Mutating a minibinder against an AraC family regulator

The target was an AraC family transcriptional regulator from Bacillota.

Target sequence: MNMIESFNQTIDYLESQLTGDIDEKKVAQLSGYSYAMFSRIFSIFTGITLSEYLRYRRMTEAGLELRSSRIKVLDLALKYGYDSPDSFTAAFKSFHVFTPSEVRKGQPFVPFLN

Starting binder sequence: SKQAELEKLVKELDKIREKSDKLMDKHLKKIEKVKAAGGSEEEILKVLEEQDKKNEKNVKRRAAVREEYKKVAQ

This is the structural model for those sequences.
Amino acid sequence: MNMIESFNQTIDYLESQLTGDIDEKKVAQLSGYSYAMFSRIFSIFTGITLSEYLRYRRMTEAGLELRSSRIKVLDLALKYGYDSPDSFTAAFKSFHVFTPSEVRKGQPFVPFLN
Amino acid sequence: SKQAELEKLVKELDKIREKSDKLMDKHLKKIEKVKAAGGSEEEILKVLEEQDKKNEKNVKRRAAVREEYKKVAQ
């Protein structure tokens, strides 16, 4: 497997785990690097840290889910690892400018594109 | 309109992502060549540093466009 394929396969794994825990051993297996080295490579290629990427992707998926379902904000907060609706709403608004309720009603949300 | 301006900014973010992706593909191919030649992890890190320098403009531009998006959305 070439470097492009290994890197993309690792990104696909991360994308499958947006609502779960990242298994660092799986990242190392897929990428061919330790988790620490992969995280460094990731930040050099993308310009943001791996943890920022995951946070941005989770917020984008939360915005999409609000628009496509009737999920309660509490359940969405728990799904993405927040311990309260208030902390989720604050983080969501900080990222998207609008609250989860406003996005559900049709206000835009900020897509993460890289 | 506000909506039209937001859509324009999203299109700009997409263009920046395309430029960054092209740089990444180029440097991943360089890393493949270094590995095939028996190159060290240090040599791979050198290629990554080159990518970081060349991608710096895209990173700064992306941040600026995202800030403008937030201002318009406000």
């Amino acid at each position: 497997m070439n470097m492009i394929e290994s890197f993309n396969q690792t990104i696909d794994y991360l994308e499958s785990q947006l609502t779960g825990d990242i298994d660092e051993k799986k990242v190392a297996q897929l990428s061919g690097y330790s988790y620490a080295m992969f995280s460094r490579i990731f930040s050099i290629f993308t310009g943001i840290t791996l943890s920022e990427y995951l946070r941005y992707r989770r917020m984008t998926e939360a915005g999409l889910e609000l628009r496509s379902s009737r999920i309660k904000v509490l359940d969405l907060a728990l799904k993405y690892g927040y311990d309260s609706p208030d902390s989720f709403t604050a983080a969501f608004k900080s990222f998207h400018v609008f609250t989860p309720s406003e996005v559900r009603k049709g206000q835009p949300f900020v897509p993460f594109l890289n | 309109s506000k909506q039209a301006e937001l859509e324009k900014l999203v299109k700009e973010l997409d263009k920046i992502r395309e430029k960054s992706d092209k740089l990444m593909d180029k440097h991943l191919k360089k890393i493949e060549k270094v590995k095939a030649a028996g190159g060290s992890e240090e040599e791979i890190l050198k290629v990554l540093e080159e990518q970081d320098k060349k991608n710096e403009k895209n990173v700064k531009r992306r941040a600026a466009v995202r800030e403008e998006y937030k201002k318009v959305a406000q």

All structures and binding outcomes described here were computed, not measured.

The first candidate changed binder Val72 to Leu in the second helix. The starting design could not be placed reliably on the target, so the valine had no known partners. With this mutation, predicted engagement was about the same. The placement remained uncertain, and the starting design stayed as the parent sequence.

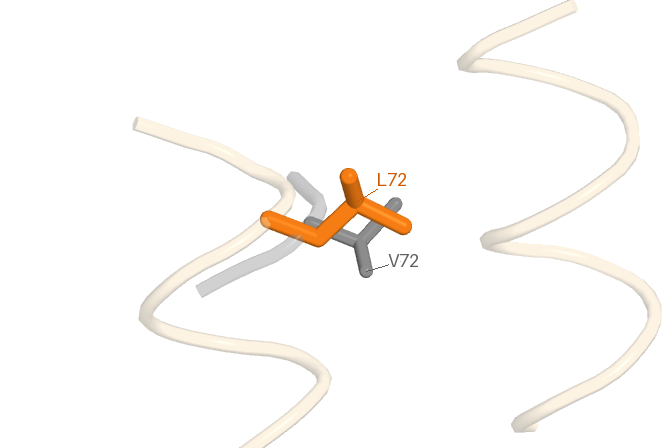
Val72 to Leu, with the old side chain gray and the new one orange; target residues, blue in close-ups, are too distant to appear here. Dashes in these pictures mark polar contacts in a single prediction; the text goes by what most predictions agree on, which may be fewer bonds.

Binder Leu6 and Tyr69, one in each helix and neither with assignable contacts, were both changed to Ala. The modelled complex neither strengthened nor weakened, and the pair was dropped. Without a defined interface, this said little about either position.

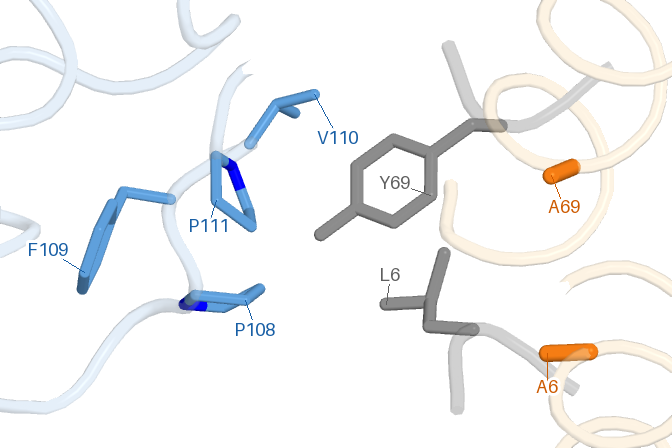
Leu6 to Ala and Tyr69 to Ala, with target Pro108 through Pro111.

The next candidate made Glu7 to Gln and Glu32 to Asp in the first helix of the still unplaced binder. It looked like an improvement in the prediction and became the parent sequence. The binder now had a defined position, with Asp32 against target Asn2 and Met3, hydrogen bonded to the Met3 backbone. A short carboxylate suits the exposed amides at the start of a helix, which may explain the gain, although Gln7 could have helped without a steady contact.

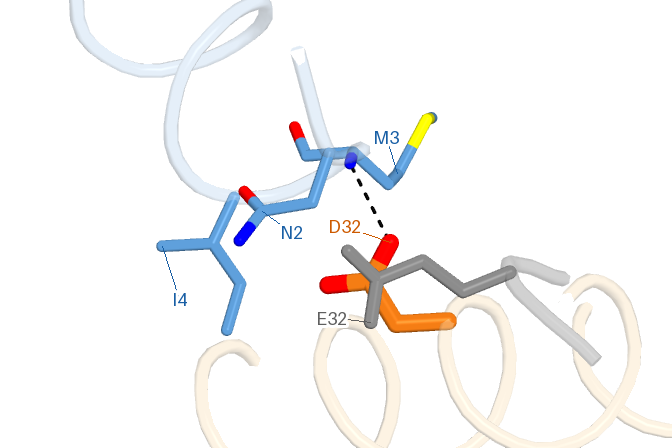
Glu32 to Asp, with target Asn2, Met3 and Ile4.

Leu28 to Glu was paired with Lys29 to Arg. The leucine had rested on target Met3, Ile4, Phe7 and Phe45, and the lysine on Ile4. With these mutations, engagement was predicted to be severely impaired, and both were rejected. The binder lost its reliable placement, plausibly because a charge had entered a hydrophobic cluster.

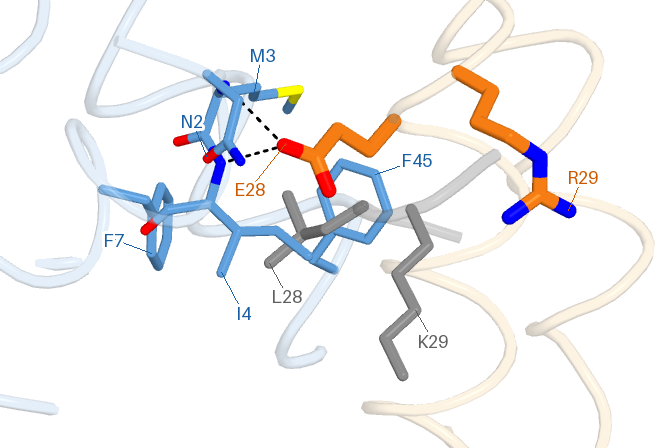
Leu28 to Glu and Lys29 to Arg, with target Met3, Ile4, Phe7 and Phe45.

Val10 to Ile came with Arg66 to Phe. The valine had touched target Pro111, while the arginine lay against target Phe95 and hydrogen bonded to its backbone. The modelled complex held about as before, so neither was kept. Ile10 retained the proline contact, and Phe66 only grazed target Ser94, Phe95 and Val110.

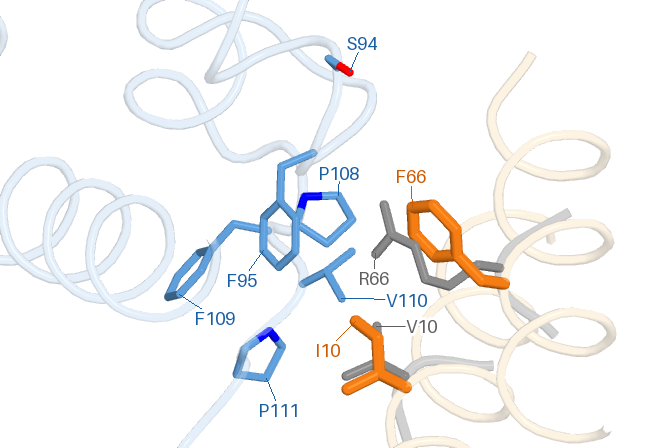
Val10 to Ile and Arg66 to Phe, with target Ser94, Phe95, Val110 and Pro111.

Another candidate combined Gln3 to Ile with Asp32 to His. The glutamine had skimmed target Gly106 through Pro108, and the aspartate had bonded to the target's Met3 backbone. This mutant was a predicted step backward and was discarded. Its placement became uncertain, consistent with a need for the aspartate, though the mutations were not separated.

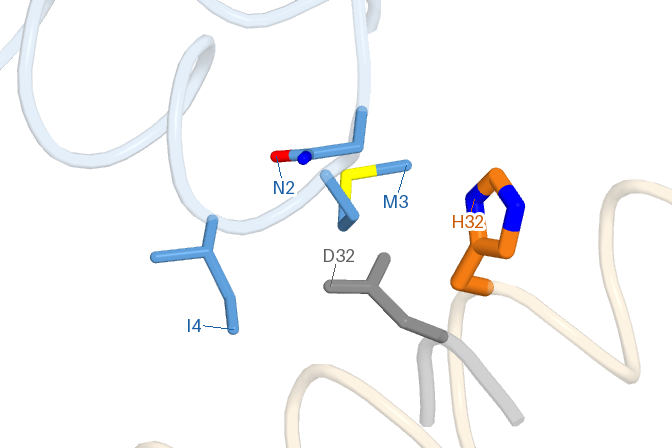
Asp32 to His, with target Asn2, Met3 and Ile4.

Asp21 to Ser, Met24 to Ile and Asp52 to Arg were made together. Asp21 had no steady partner, Met24 had touched target Phe7 and Phe45, and Asp52 had touched target Ile44. Predicted engagement was enhanced, and all three were carried forward. Ile24 sat on target Phe45 and Thr46, Ser21 stayed free, and Arg52 only brushed Ile44, which also lost contact with binder Leu48 and Gln51. These contacts did not explain the gain.

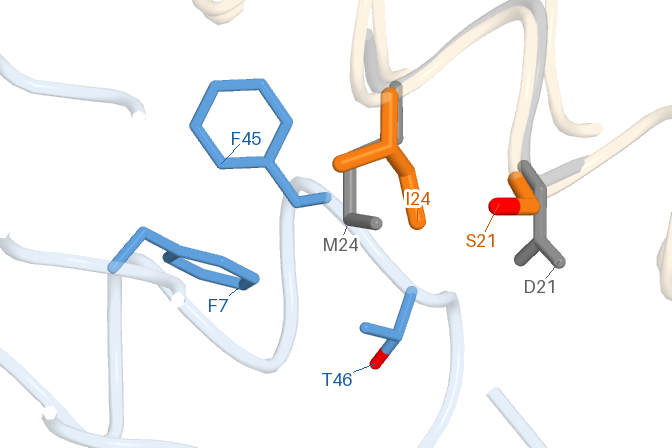
Met24 to Ile and Asp21 to Ser, with target Phe7, Phe45 and Thr46.

Binder Leu45, a second-helix residue with no consistent target contact, was changed to Trp. Owing to this mutation, the modelled complex strengthened, and it joined the parent sequence. The tryptophan reached target Met37, Arg40 and Ile44, its broad ring probably covering a helix face that leucine was too small to reach.

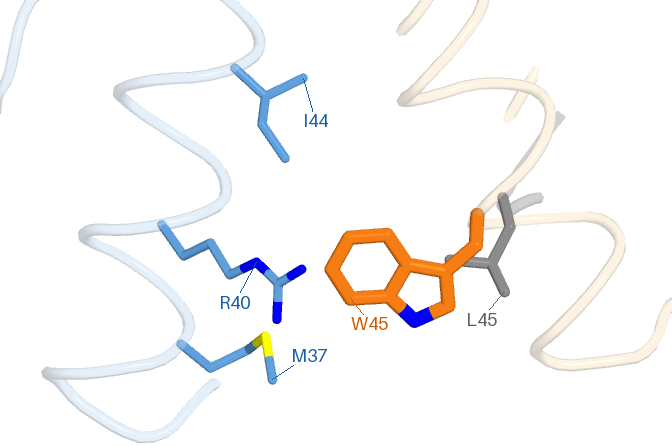
Leu45 to Trp, with target Met37, Arg40 and Ile44.

Binder Lys29, which lay against target Ile4, was then changed to Tyr. The mutant looked about equal in predicted binding and was not kept. Tyrosine touched the same isoleucine, so its ring apparently offered little beyond the lysine's carbon chain.

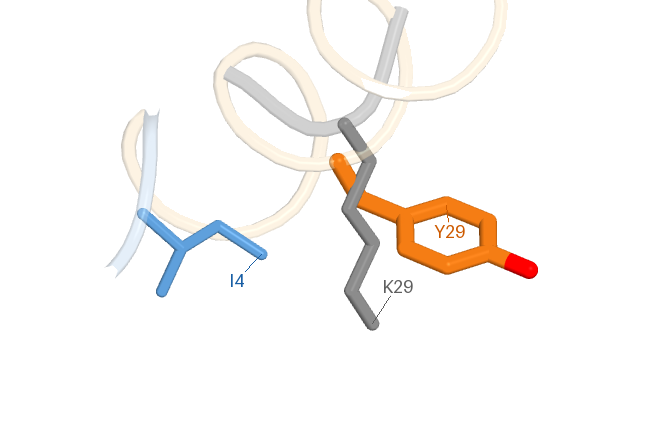
Lys29 to Tyr, with target Ile4.

Trp45 to Ala altered the binder residue covering target Met37, Arg40 and Ile44. With alanine there, predicted engagement was impaired, and tryptophan stayed. The methyl group made no steady contact, supporting the inference that this position needed reach and surface area.

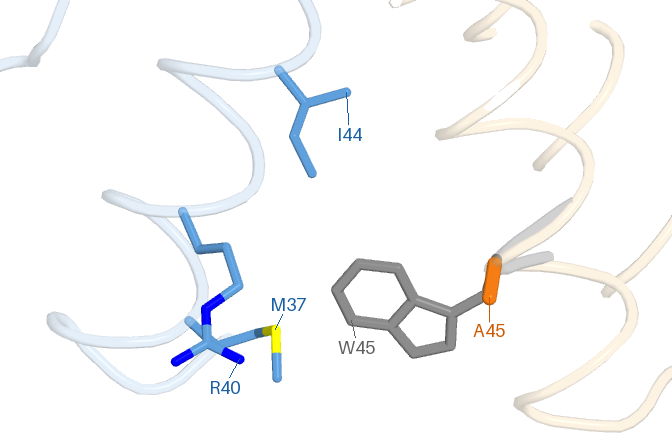
Trp45 to Ala, with target Met37, Arg40 and Ile44.

Ile31 to Val was combined with Gln51 to His. The isoleucine had touched target Met3 and Phe45, while the glutamine lay on Phe45 and hydrogen bonded to its backbone. Owing to the pair, the computed complex strengthened, and both were adopted. His51 preserved the glutamine's interactions, Val31 kept only Met3, and binder Leu48 lost target Ile41. The contacts offered no clear reason for the improvement.

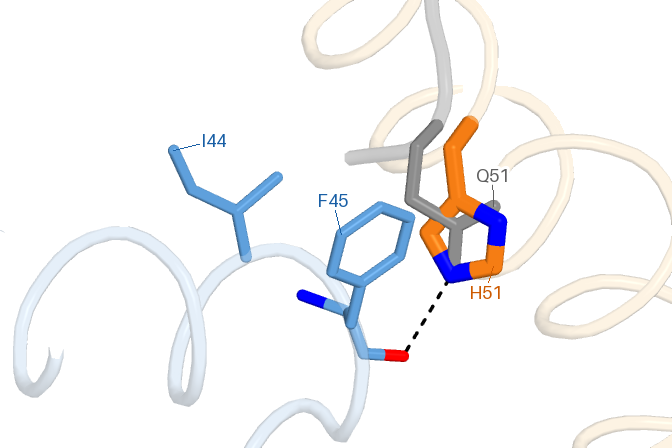
Gln51 to His, with target Ile44 and Phe45.

Binder Tyr69, resting on target Val97 and Val110, was changed to Lys. This looked like an improvement in the prediction and was carried forward. Lys69 kept Val97 and hydrogen bonded to the target's Phe95 backbone, a bond that binder Arg66 gave up. Binder Lys2 also gained target Val97 and Phe98, and binder Gln3 gained target Pro108. The slimmer side chain may have let the first helix settle closer.

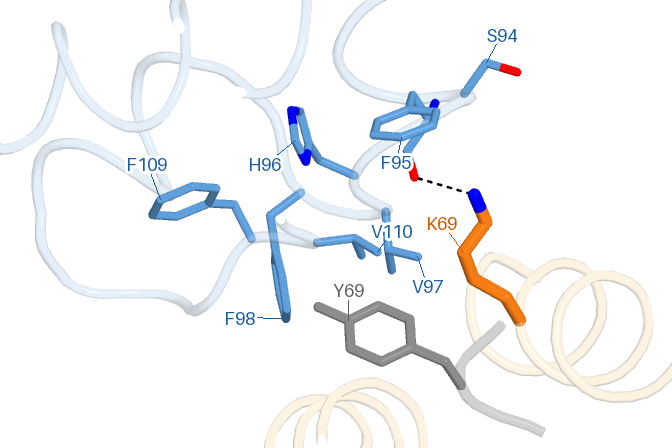
Tyr69 to Lys, with target Phe95, Val97, Phe98 and Val110.

Lys2 to Arg changed the binder residue now touching target Val97 and Phe98. Predicted engagement was preserved, and the parent sequence stood. Arginine kept Phe98 and exchanged packing against Val97 for a hydrogen bond to its backbone, apparently an even trade.

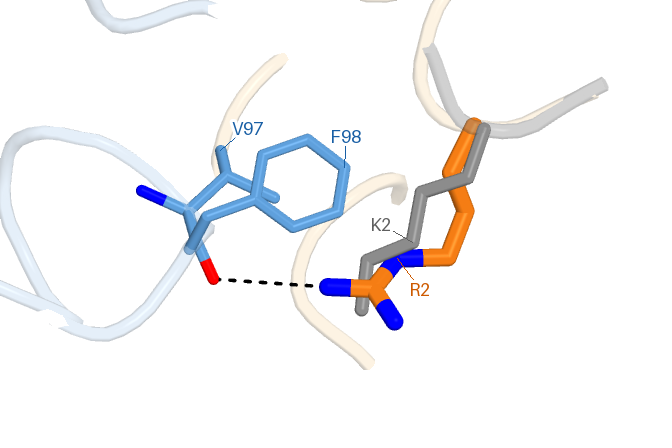
Lys2 to Arg, with target Val97 and Phe98.

Binder Arg66, by now lying against target Tyr56 and hydrogen bonded to it, was changed to Tyr. The modelled complex stayed much as before, and arginine remained. The ring touched Tyr56 without the hydrogen bond, a loss perhaps offset by binder Lys69 reaching target Val110.

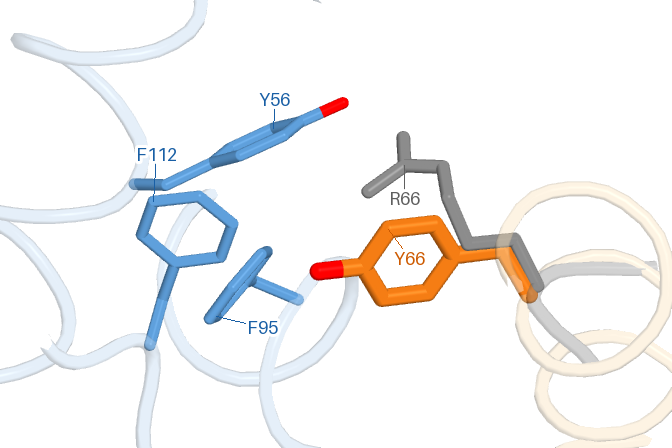
Arg66 to Tyr, with target Tyr56, Phe95 and Phe112.

Gln3 to Ala was paired with Arg66 to Phe, replacing residues that touched target Pro108 and Tyr56, respectively. The mutant was a predicted improvement and became the parent sequence. Ala3 fitted against target Phe98 and Pro108, while Phe66 nestled among target Tyr56, Phe95 and Phe112, an aromatic cluster suited to a nonpolar ring. Phe66 had brought no gain earlier alongside Ile10, so the benefit may have depended on Ala3 or on the intervening mutations.

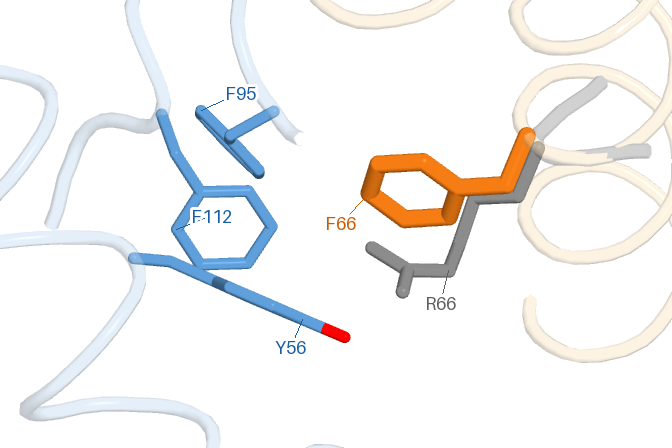
Arg66 to Phe, with target Tyr56, Phe95 and Phe112.

Ala3 to Val came with Leu48 to Tyr. The alanine had touched target Phe98 and Pro108, and the leucine target Phe45. With both mutations, predicted engagement was about unchanged, and neither was kept. Val3 held the same partners, while Tyr48 added target Met3, Ile41 and Ile44 and a hydrogen bond to target Tyr33. A wider footprint did not guarantee a gain.

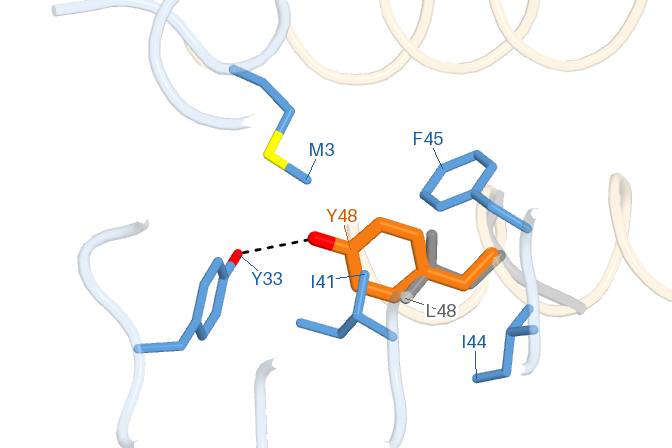
Leu48 to Tyr, with target Met3, Tyr33, Ile41, Ile44 and Phe45.

Leu13 to Tyr and Lys35 to Phe replaced first-helix residues that had grazed target Val110 and Met3, respectively. Owing to these mutations, the modelled complex weakened, and they were dropped. Tyr13 met target Phe112 and bonded to the Leu113 backbone, and Phe35 lay on Met3. However, binder Leu28 lost Met3, and binder Asn55 lost its bond to the target's Phe45 backbone, suggesting that the rings displaced existing contacts.

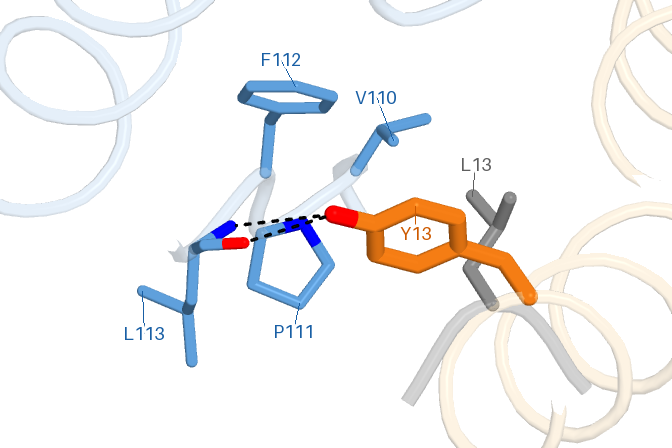
Leu13 to Tyr, with target Val110 through Leu113.

His51 to Asn was combined with Lys69 to Tyr. The histidine had touched target Phe45 and bonded to its backbone, while the lysine touched target Val97 and bonded to the Phe95 backbone. This mutant looked like a large step backward in the prediction and was rejected. Asn51 preserved its contacts, but Tyr69 lay on target Val97 and Val110 without the hydrogen bond. Despite gains elsewhere, binder Lys2 lost target Val97 and Phe98, and binder Ala3 lost target Pro108, making tyrosine the likelier cause.

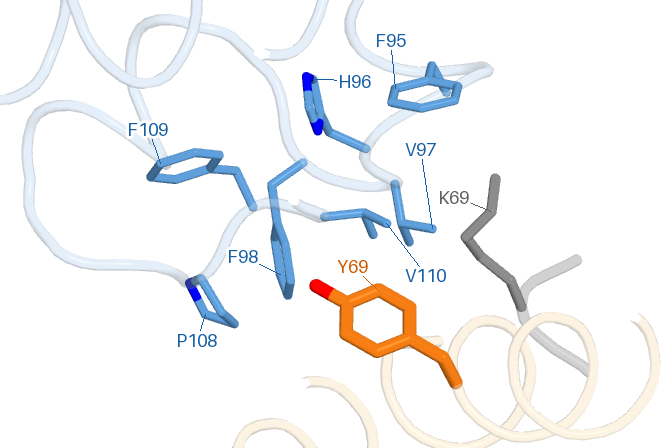
Lys69 to Tyr, with target Phe95, Val97, Phe98, Pro108 and Val110.

Asn55 to Tyr was paired with Phe66 to Met. The asparagine had bonded to the target's Phe45 backbone, and the phenylalanine had sat among target Tyr56, Phe95 and Phe112. With this pair, predicted engagement was impaired, so the parent sequence stood. Tyr55 covered target Phe45 through Gly47 and bonded to the Thr46 backbone, whereas Met66 only skimmed Tyr56 and Phe95. Lost aromatic packing was a plausible cause, though either mutation could have contributed.

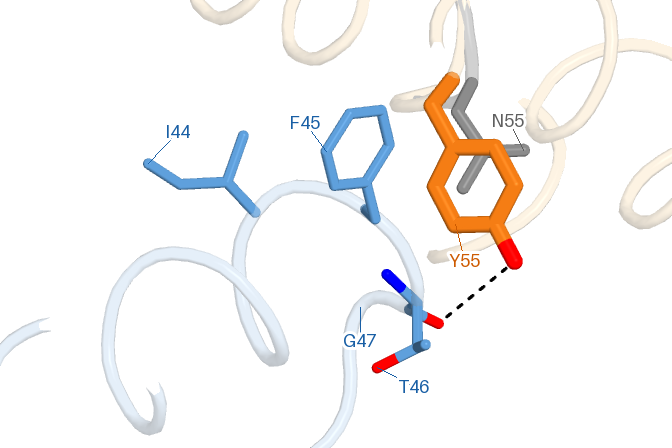
Asn55 to Tyr, with target Ile44 through Gly47.

The best design overall was the candidate that introduced Ala3 and Phe66, and it was predicted to bind far better than the start. It also carried Gln7, Ser21, Ile24, Val31, Asp32, Trp45, His51, Arg52 and Lys69.

Its sequence was: SKAAELQKLVKELDKIREKSSKLIDKHLKKVDKVKAAGGSEEEIWKVLEEHRKKNEKNVKRRAAVFEEKKKVAQ

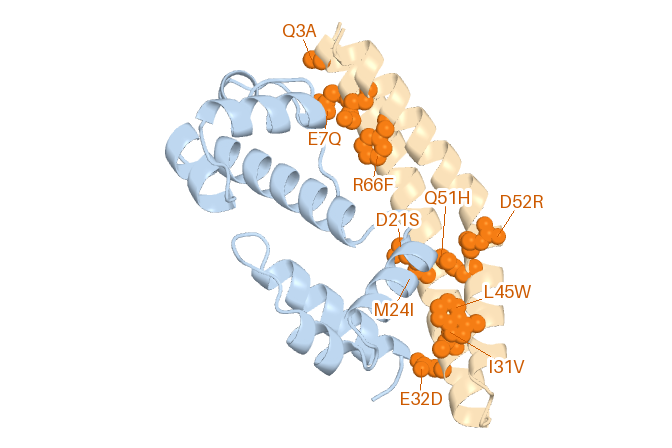
The final complex, with the target pale blue, the binder pale orange and side chains that differ from the start as orange spheres.

Against this target, the predictions favored hydrophobic packing supported by hydrogen bonds to the target backbone. In the binder's first helix, that meant a nonpolar Leu28 against target Met3, Phe7 and Phe45, and a short acidic Asp32 at the backbone of target Met3 and Ile4. Binder Lys2, Ala3, Leu6 and Val10 lined the target loops around Val97 and Pro108 through Pro111.

In the second helix, single mutations gave the clearest support to a large Trp45 over target Met37, Arg40 and Ile44, and a slender hydrogen bond donor, Lys69, at the target's Phe95 backbone. Combined mutations suggested a place for binder Phe66 in the target's aromatic cluster, and for polar His51 and Asn55 at the target's Phe45 backbone.

The predictions disfavored alanine at binder position 45 and, in paired mutations, an acid at 28, histidine at 32, methionine at 66, tyrosine at 69 and bulky rings at 13, 35 and 55. Several of these candidates made new contacts while giving up established ones, a trade the predictions did not reward.